Client: My target is ThiS, a bacterial sulfur carrier protein in thiamine biosynthesis. The site of interest spans the end of a helix, neighbouring strands and loops, and the C-terminal tail.

The target sequence is: MGRLIVANRRGHQVVEWPDTDTDTEEALEQIAIAERIIEEARAHGALISKKVDGQHVLDRAPFDPEAEEYQIVAPIAGG

My starting antibody Fv is: VH: QVQLVQSGAEVKKPGSSVKVSCKASGYAFTDYIMHWVRQAPGQGLEWMGDILIKDDLKDYNQRFKGRVTITADESTSTAYMELSSLRSEDTAVYYCARGQWSYSSYLDIWGQGTLVTVSS VL: DIVMTQTPLSLSVTPGQPASISCRSSQSLINSYGNLNLHWYLQKPGQSPQLLIYEASNRASGVPDRFSGSGSGTDFTLKISRVEAEDVGVYYCMQNAGSHFTFGQGTKLEIK

Structure prediction before any mutation:
């Protein structure tokens, strides 16, 4: 079971998907939803982190449904 | 006004480590990504990795995985890159560069470069 | 890694004449939302690289309008409409579409 955490000022949302050895139509749809959310976030300037060995690292690779956890790092107003 | 000032040139022996500093001024240090890029003599540019300073999130070029450590100190507005287990082919000018806080992070401000020479 | 190939590797130009530098990637640099992940830098002799063009076609602040970028997908071009002496140096394209950022080999521009 993989998860995507979307944290914002009002709380956070969690999108989950089953392990990749699950090939039901519902499972494939959940994976596609998670991938689309990440791609859309990146297109709007957000950065993505991925959990590797218990620690989040900045991630720029294509969505990996084998990943345990992703987090969207919301953009901030910068100088 | 926006400026990245790096530490001075270093001469190192194979097997040792080097830590290069990059002090930022003239902008909000934590609102940007700091990248590290190197250039061997007479050669092109090679991206080493970066750090999203506010969240302490890092990304490394797999070619350097295990040898490169990128850090930042918010209180001094200084980023660091440490390269361990030095080899002669690590002789290069090392640059820090400021990148946009974006998936499309492009490098708009560069430090002056730090020459690291690795020789016996 | 995405491989970036520049042509030519060296260019000798009479002042006032145009110059064109090509950059080709091994994979498309346009994402599904239309973002172009290709940027151009100039490294003048003895200096650090400086940003010229970001996202294929946008000039960085202070870059003269004789510099222009174009292209999409895997093929990108930097053009200088009228080369000046101050334009000498090495031009690099860079992609940030993949896991690792990669640069082209560089194109050295000289005045003849």

Consultant: Every structure and binding effect we discuss is inferred by computation, not measured. Numbering is sequential along each chain. HC and LC mark the antibody's heavy and light chains, and unprefixed residues are the target's. Each mutant is built on and compared with the incumbent, the best design so far. Initially that is your Fv, which has no reliable predicted pose.

Client: Would HC Y32S with HC Y103E be a gain or a loss for binding?

Consultant: A predicted loss. The pair removes aromatic rings from CDR-H1 and CDR-H3, leaving a small polar residue and an acid. Neither design docks convincingly, so contacts cannot explain the result.

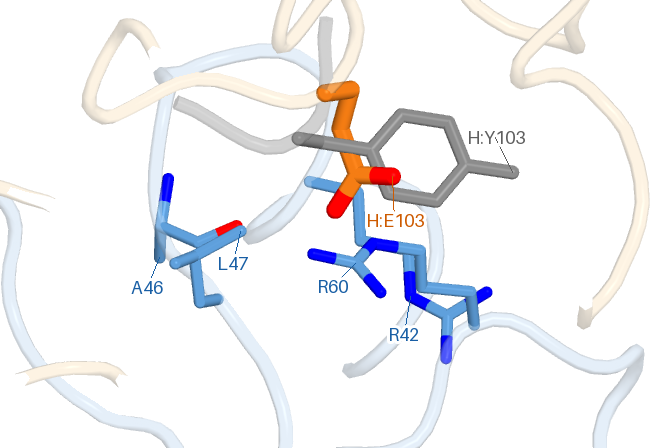
HC Y103E, with the old side chain gray, the new one orange, and target R42, A46, L47 and R60 blue. In every panel, a dashed line is a polar contact in that particular model; the text follows the consensus of the predictions, so the two can differ.

Client: Is HC L57V deleterious to binding?

Consultant: Yes, it is predicted to be. Valine shortens this CDR-H2 side chain and branches closer to the backbone, but the pose remains too uncertain to identify a lost interaction.

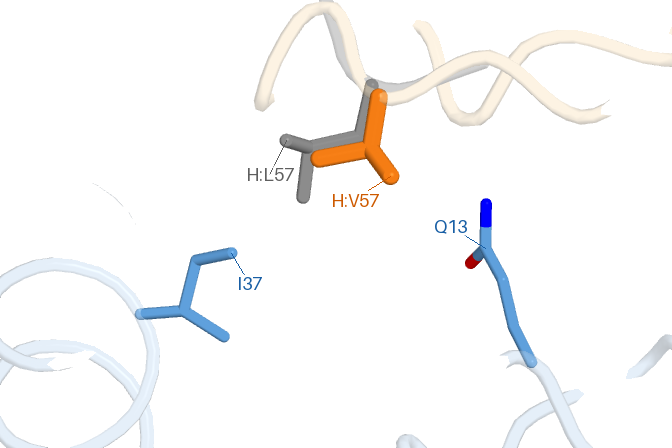
HC L57V near target Q13 and I37, with the old binder laid onto the new pose.

Client: Is the effect of HC D55M with HC S102W on affinity positive, negative, or null?

Consultant: Negative, as modelled. Larger hydrophobic side chains replace polar ones in CDR-H2 and CDR-H3 without producing a credible pose. I cannot assign the loss to either, and the start remains the incumbent.

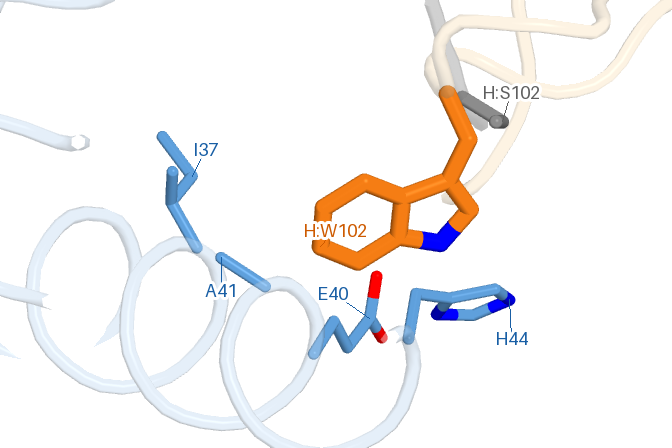
HC S102W near target I37, E40, A41 and H44, with the old binder superimposed on the new pose.

Client: Is HC D50E predicted to strengthen or weaken binding?

Consultant: To strengthen it greatly, making this mutant the incumbent. There is now a well-defined pose, in which HC E50 of CDR-H2 rests against target L58 and R60 and forms a salt bridge with the arginine. Glutamate keeps the charge and adds a methylene, so extra reach plausibly helps in this setting.

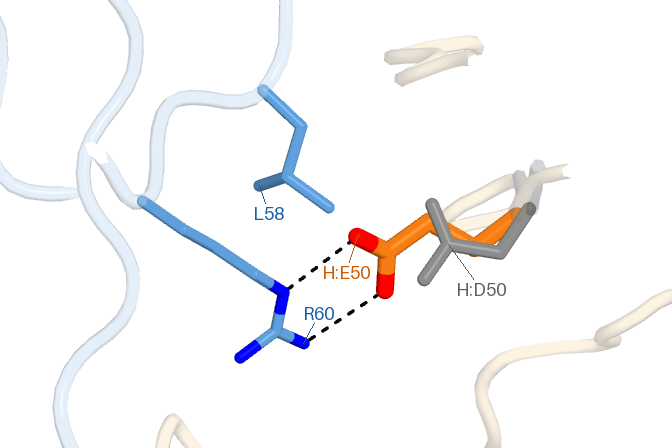
HC D50E beside target L58 and R60.

Client: Would HC K58G with LC F101G be a gain or a loss?

Consultant: A large predicted loss. In the incumbent, HC K58 makes a backbone-to-backbone hydrogen bond with target L58, and LC F101 of CDR-L3 lies against R60. The mutant has no dependable pose. Glycine may loosen the paired backbone or leave the arginine unsupported, and this pair cannot separate those effects.

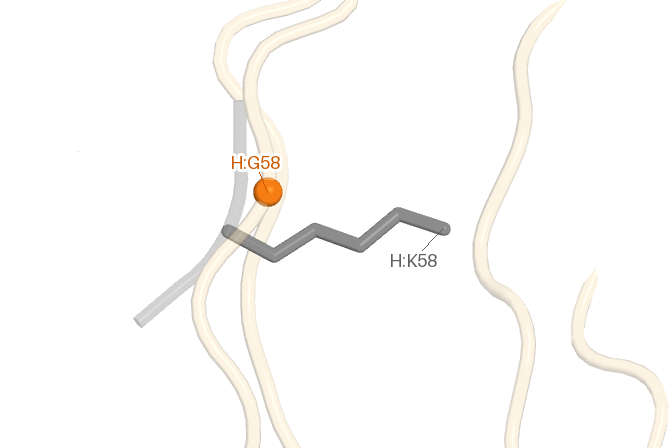
HC K58G, with no target residue close enough to draw.

Client: Is HC E50D with HC W101Y deleterious?

Consultant: No, it is predicted to be advantageous, and both replacements carry forward. In CDR-H3, HC W101 covers target L47, V73, A74 and P75. Tyrosine instead sits against I76 and hydrogen bonds to it, backbone to backbone. HC D50 gives up the glutamate's packing but keeps the R60 salt bridge. HC D59 now bridges to R60 too, while HC Y103 leaves it; HC D31 gains I76 and HC L52 gains L58.

Since HC D50 is restored, this mutant differs from the start only by HC W101Y. With that tyrosine present, the longer acid appears unnecessary.

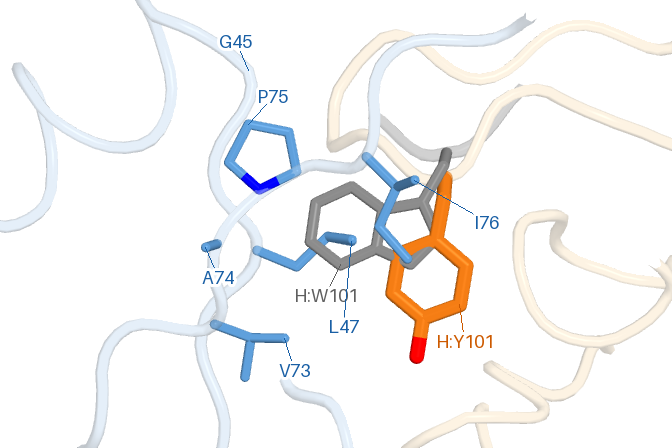
HC W101Y among target G45, L47, V73, A74, P75 and I76.

Client: Is the effect of HC Y101I positive, negative, or null?

Consultant: Negative for predicted affinity. Isoleucine preserves both the packing and the backbone bond with target I76, but HC L52 loses L47 and HC S102 loses its hydrogen bond to the G45 backbone. A flat ring may support the surrounding loops better than a branched aliphatic group.

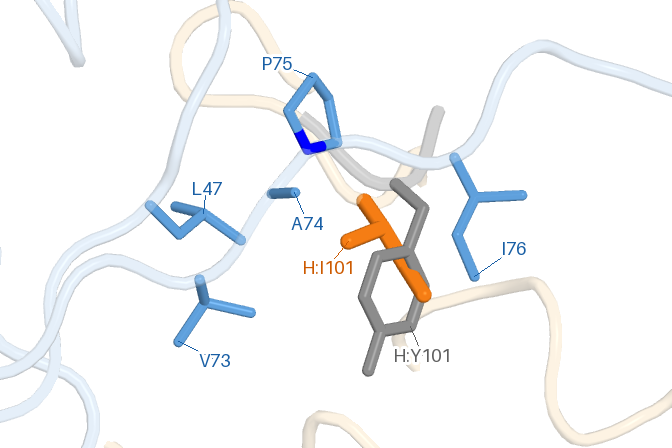
HC Y101I beside target L47, V73, A74, P75 and I76.

Client: Should HC L52A with LC N37Y strengthen or weaken binding?

Consultant: The pair is predicted to strengthen it, and becomes the incumbent. HC L52 presses against target L47 and L58, which alanine only grazes. In CDR-L1, LC N37 has no consistent partner, while tyrosine brushes R42 and A43. Meanwhile HC Y101 gains L47, and HC Y103 trades packing at G45 for R60. Trimming the leucine may give CDR-H3 room to settle, but neither replacement is tested alone.

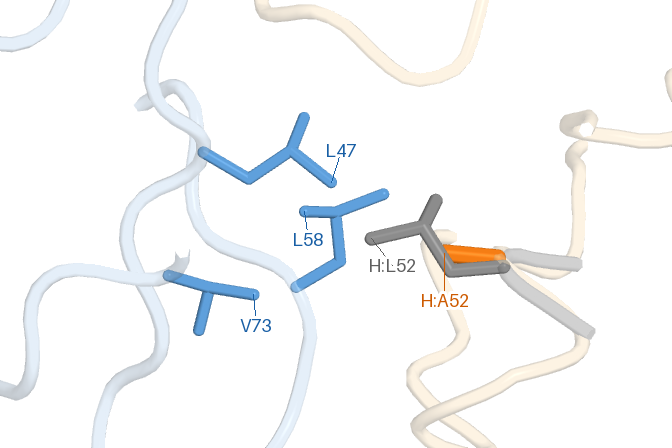
HC L52A near target L47, L58 and V73.

Client: Would HC L57I with HC D59T be a gain or a loss?

Consultant: A large loss in computed binding. HC L57 lies across target S49, H56, V57 and L58, and isoleucine misses H56. HC D59 contacts L58 and forms a salt bridge with R60, whereas neutral threonine hardly reaches either. LC Y33 also loses H44. The missing charge pair is a likely cause, though the altered branching could contribute.

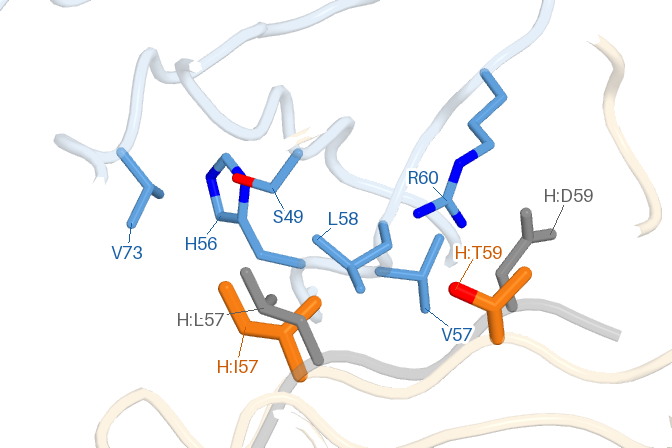
HC L57I and HC D59T with target S49, H56, V57, L58, R60 and V73.

Client: Is LC N35Q deleterious?

Consultant: No, it is neutral in the prediction, so the incumbent stays. Both amides rest against target A43 in the helix, and the longer glutamine adds a hydrogen bond to its backbone. That bond may only repay the cost of shedding water and ordering a more flexible side chain.

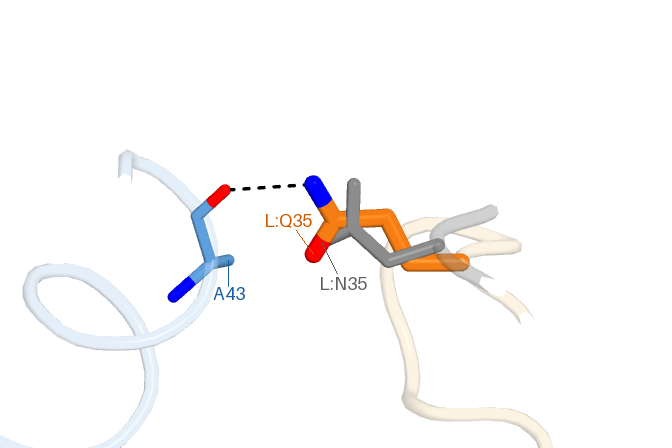
LC N35Q beside target A43.

Client: Is the effect of HC K58V on affinity positive, negative, or null?

Consultant: Essentially null, as computed. Valine keeps the main-chain hydrogen bond with target L58, although HC Y32 loses its packing against G78. The lysine's charge and length seem dispensable, which fits a position that binds through its backbone.

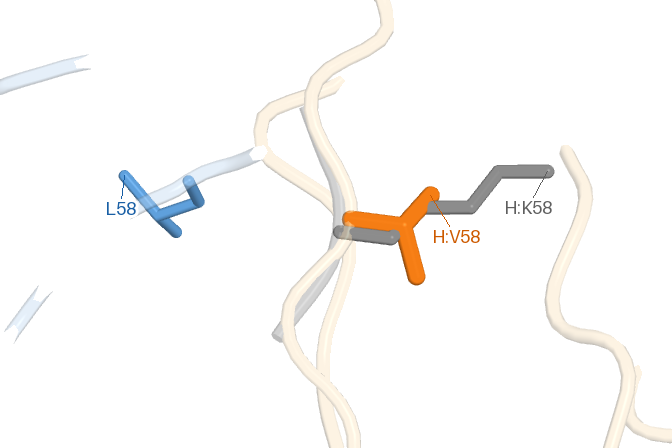
HC K58V beside target L58.

Client: Is HC Y101F predicted to strengthen or weaken binding?

Consultant: Neither; predicted binding stays about the same. Phenylalanine retains target L47 and I76, including the backbone bond, and adds V73 and P75. The hydroxyl appears unnecessary on this hydrophobic patch, yet the wider contact brings no clear benefit, so tyrosine stays.

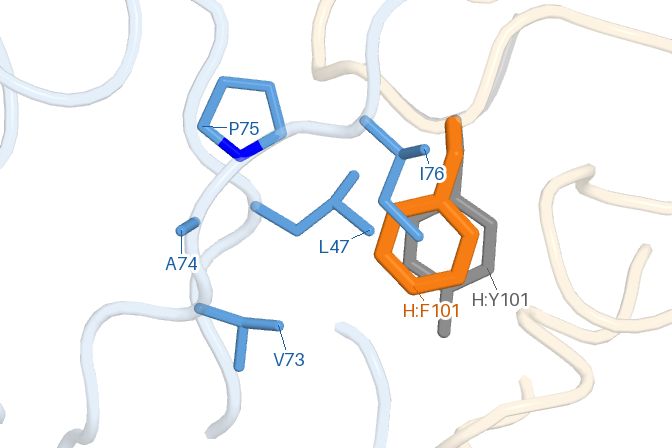
HC Y101F among target L47, V73, A74, P75 and I76.

Client: Would HC D59G together with HC Y101F be a gain or a loss?

Consultant: A large predicted loss. Glycine gives up the salt bridge to target R60 and only skims L58. HC L57 loses V57, and HC F101 still covers its hydrophobic patch but lacks the I76 backbone bond. Because HC Y101F alone is neutral, this points to HC D59G, at least in this pairing, and to the value of an acid facing R60.

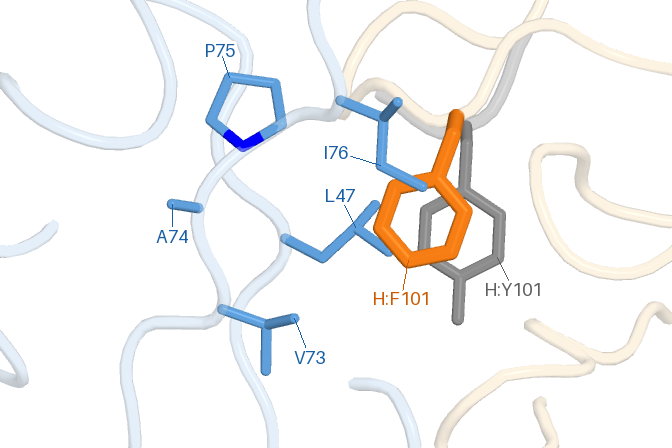
HC Y101F in the double mutant, with target L47, V73, A74, P75 and I76.

Client: Is HC K58N deleterious?

Consultant: No, its modelled effect is neutral, and lysine stays. Like valine, asparagine maintains the backbone bond to target L58. Charged, branched and neutral polar side chains can apparently all support that pairing.

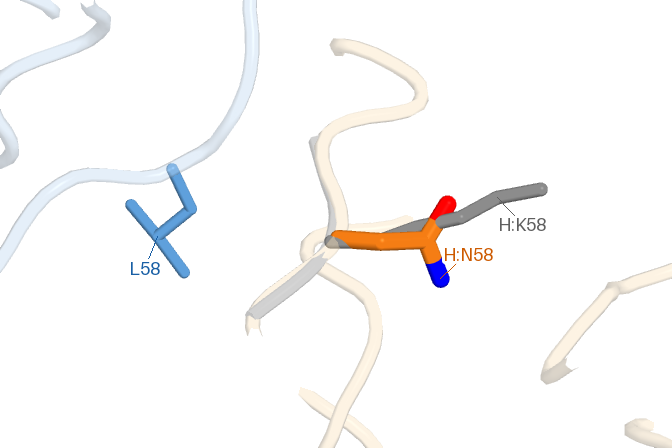
HC K58N beside target L58.

Client: Is the effect of LC S99M positive, negative, or null?

Consultant: Null for predicted affinity. This CDR-L3 serine makes glancing contact with target R60, A61 and P62, while methionine settles against A61 and P62. That loop surface may bury too little of a flexible side chain to matter. The replacement is not kept.

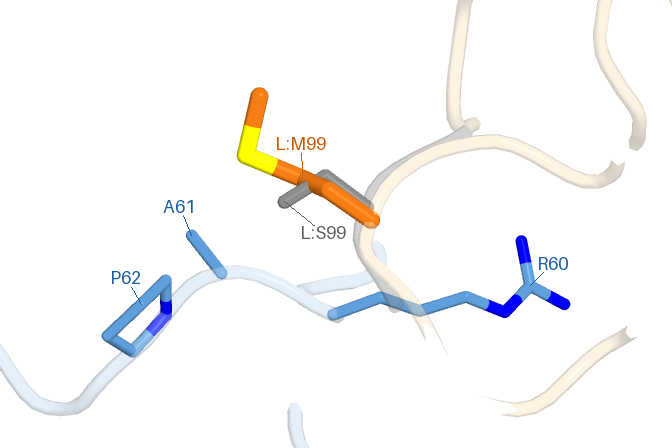
LC S99M near target R60, A61 and P62.

Client: Is HC T30Y expected to strengthen or weaken binding?

Consultant: Neither; expected binding is about unchanged. The CDR-H1 threonine only brushes target I76, and tyrosine finds no lasting partner. HC K54 also loses I76, apparently at little cost. This looks like the rim of the interface, and the incumbent stands.

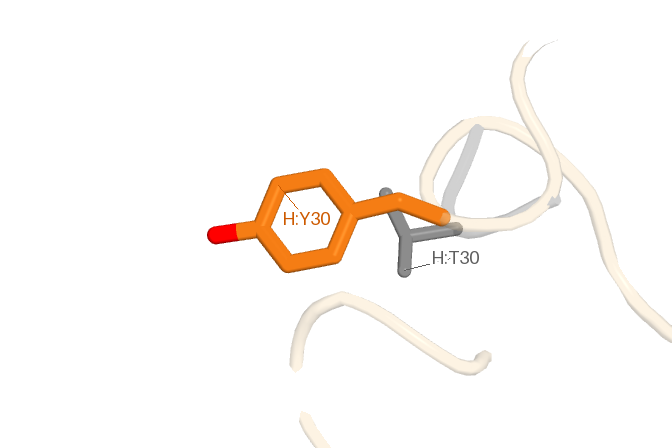
HC T30Y, with no target residue near enough to show.

Client: Would HC K58W with HC Y101F be a gain or a loss?

Consultant: A large loss, by prediction. Tryptophan keeps the backbone bond with target L58 and even adds contact with Q55 and V57. However, HC F101 lacks the I76 backbone bond, and HC Y32 loses both G78 and G79. As HC Y101F is tolerated alone, I suspect the bulky tryptophan, in this combination, shifts the antibody away from the target's tail.

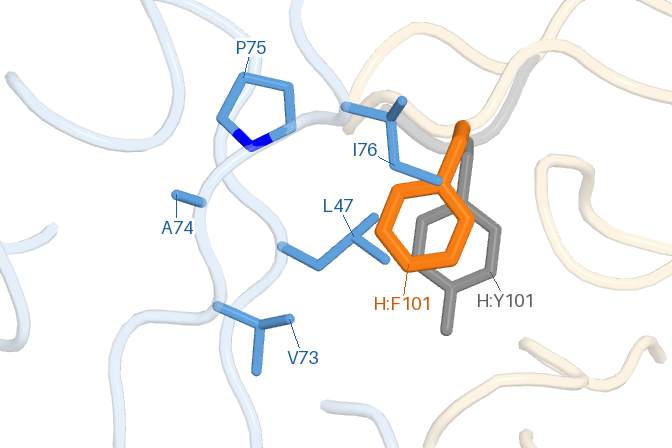
HC Y101F in this pairing, beside target L47, V73, A74, P75 and I76.

Client: Is HC Y32Q with LC F101Q deleterious?

Consultant: Yes, deleterious to modelled binding. HC Y32 lies against target G78 and hydrogen bonds to the G79 backbone, while glutamine holds neither. LC Q101 scarcely meets R60, where phenylalanine offers a flat face. The hydrogen bonds from HC Y101 to I76 and HC S102 to G45 also disappear, as does the contact between LC Y33 and H44. Either missing ring, or both, could be responsible.

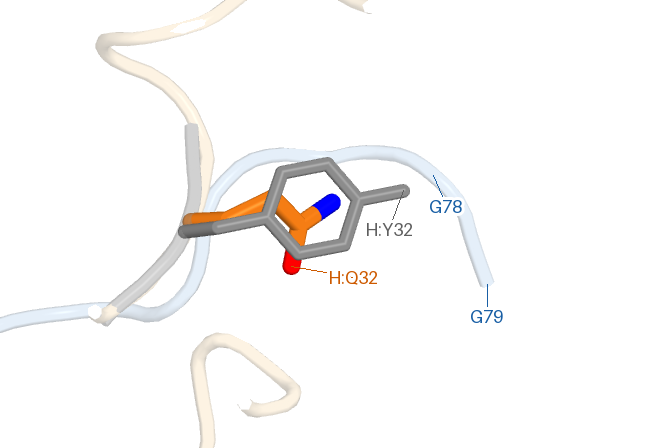
HC Y32Q near target G78 and G79.

Client: Which design comes out best overall?

Consultant: The incumbent carrying HC L52A, HC W101Y and LC N37Y. Its predicted binding is far better than the start's, and its interface is modelled with confidence.

Its sequence is: VH: QVQLVQSGAEVKKPGSSVKVSCKASGYAFTDYIMHWVRQAPGQGLEWMGDIAIKDDLKDYNQRFKGRVTITADESTSTAYMELSSLRSEDTAVYYCARGQYSYSSYLDIWGQGTLVTVSS VL: DIVMTQTPLSLSVTPGQPASISCRSSQSLINSYGNLYLHWYLQKPGQSPQLLIYEASNRASGVPDRFSGSGSGTDFTLKISRVEAEDVGVYYCMQNAGSHFTFGQGTKLEIK

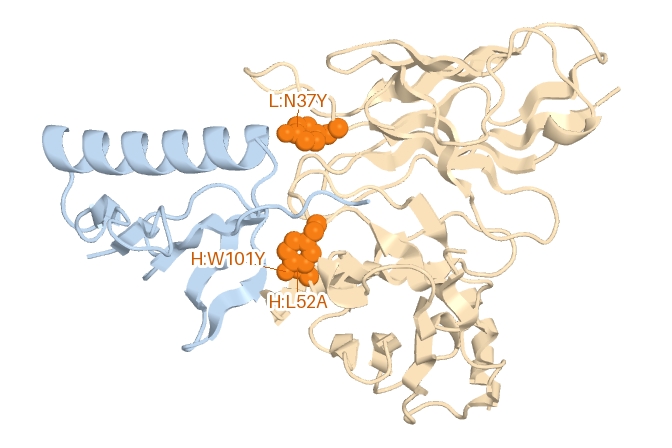
The whole complex, with the target pale blue, the binder pale orange, and side chains that differ from the start as orange spheres.

Client: What does this target want from a binder?

Consultant: The predictions favor surrounding target R60 with acids at HC 50 and HC 59 and aromatic rings at HC 103 and LC 101. Along the adjoining strand, they favor leucine at HC 57 and a backbone bond from HC 58 to L58, for which lysine, valine and asparagine all serve.

At target L47 and I76, they favor tyrosine or phenylalanine at HC 101, with its backbone bond intact. Alanine at HC 52 and tyrosine at LC 37 are supported only as a pair. HC Y32 holds the tail, HC S102 and HC Y103 hydrogen bond to G45, and LC S32, LC Y33 and LC N35 line the helix.

They argue against removing the HC 59 acid or putting isoleucine at HC 101. On evidence from double mutants, also avoid glycine or tryptophan at HC 58 and stripping out the interface's aromatic rings. Larger side chains at HC 30, LC 35 and LC 99 bring no predicted gain, so the priority is to preserve the charge pairs and backbone bonds.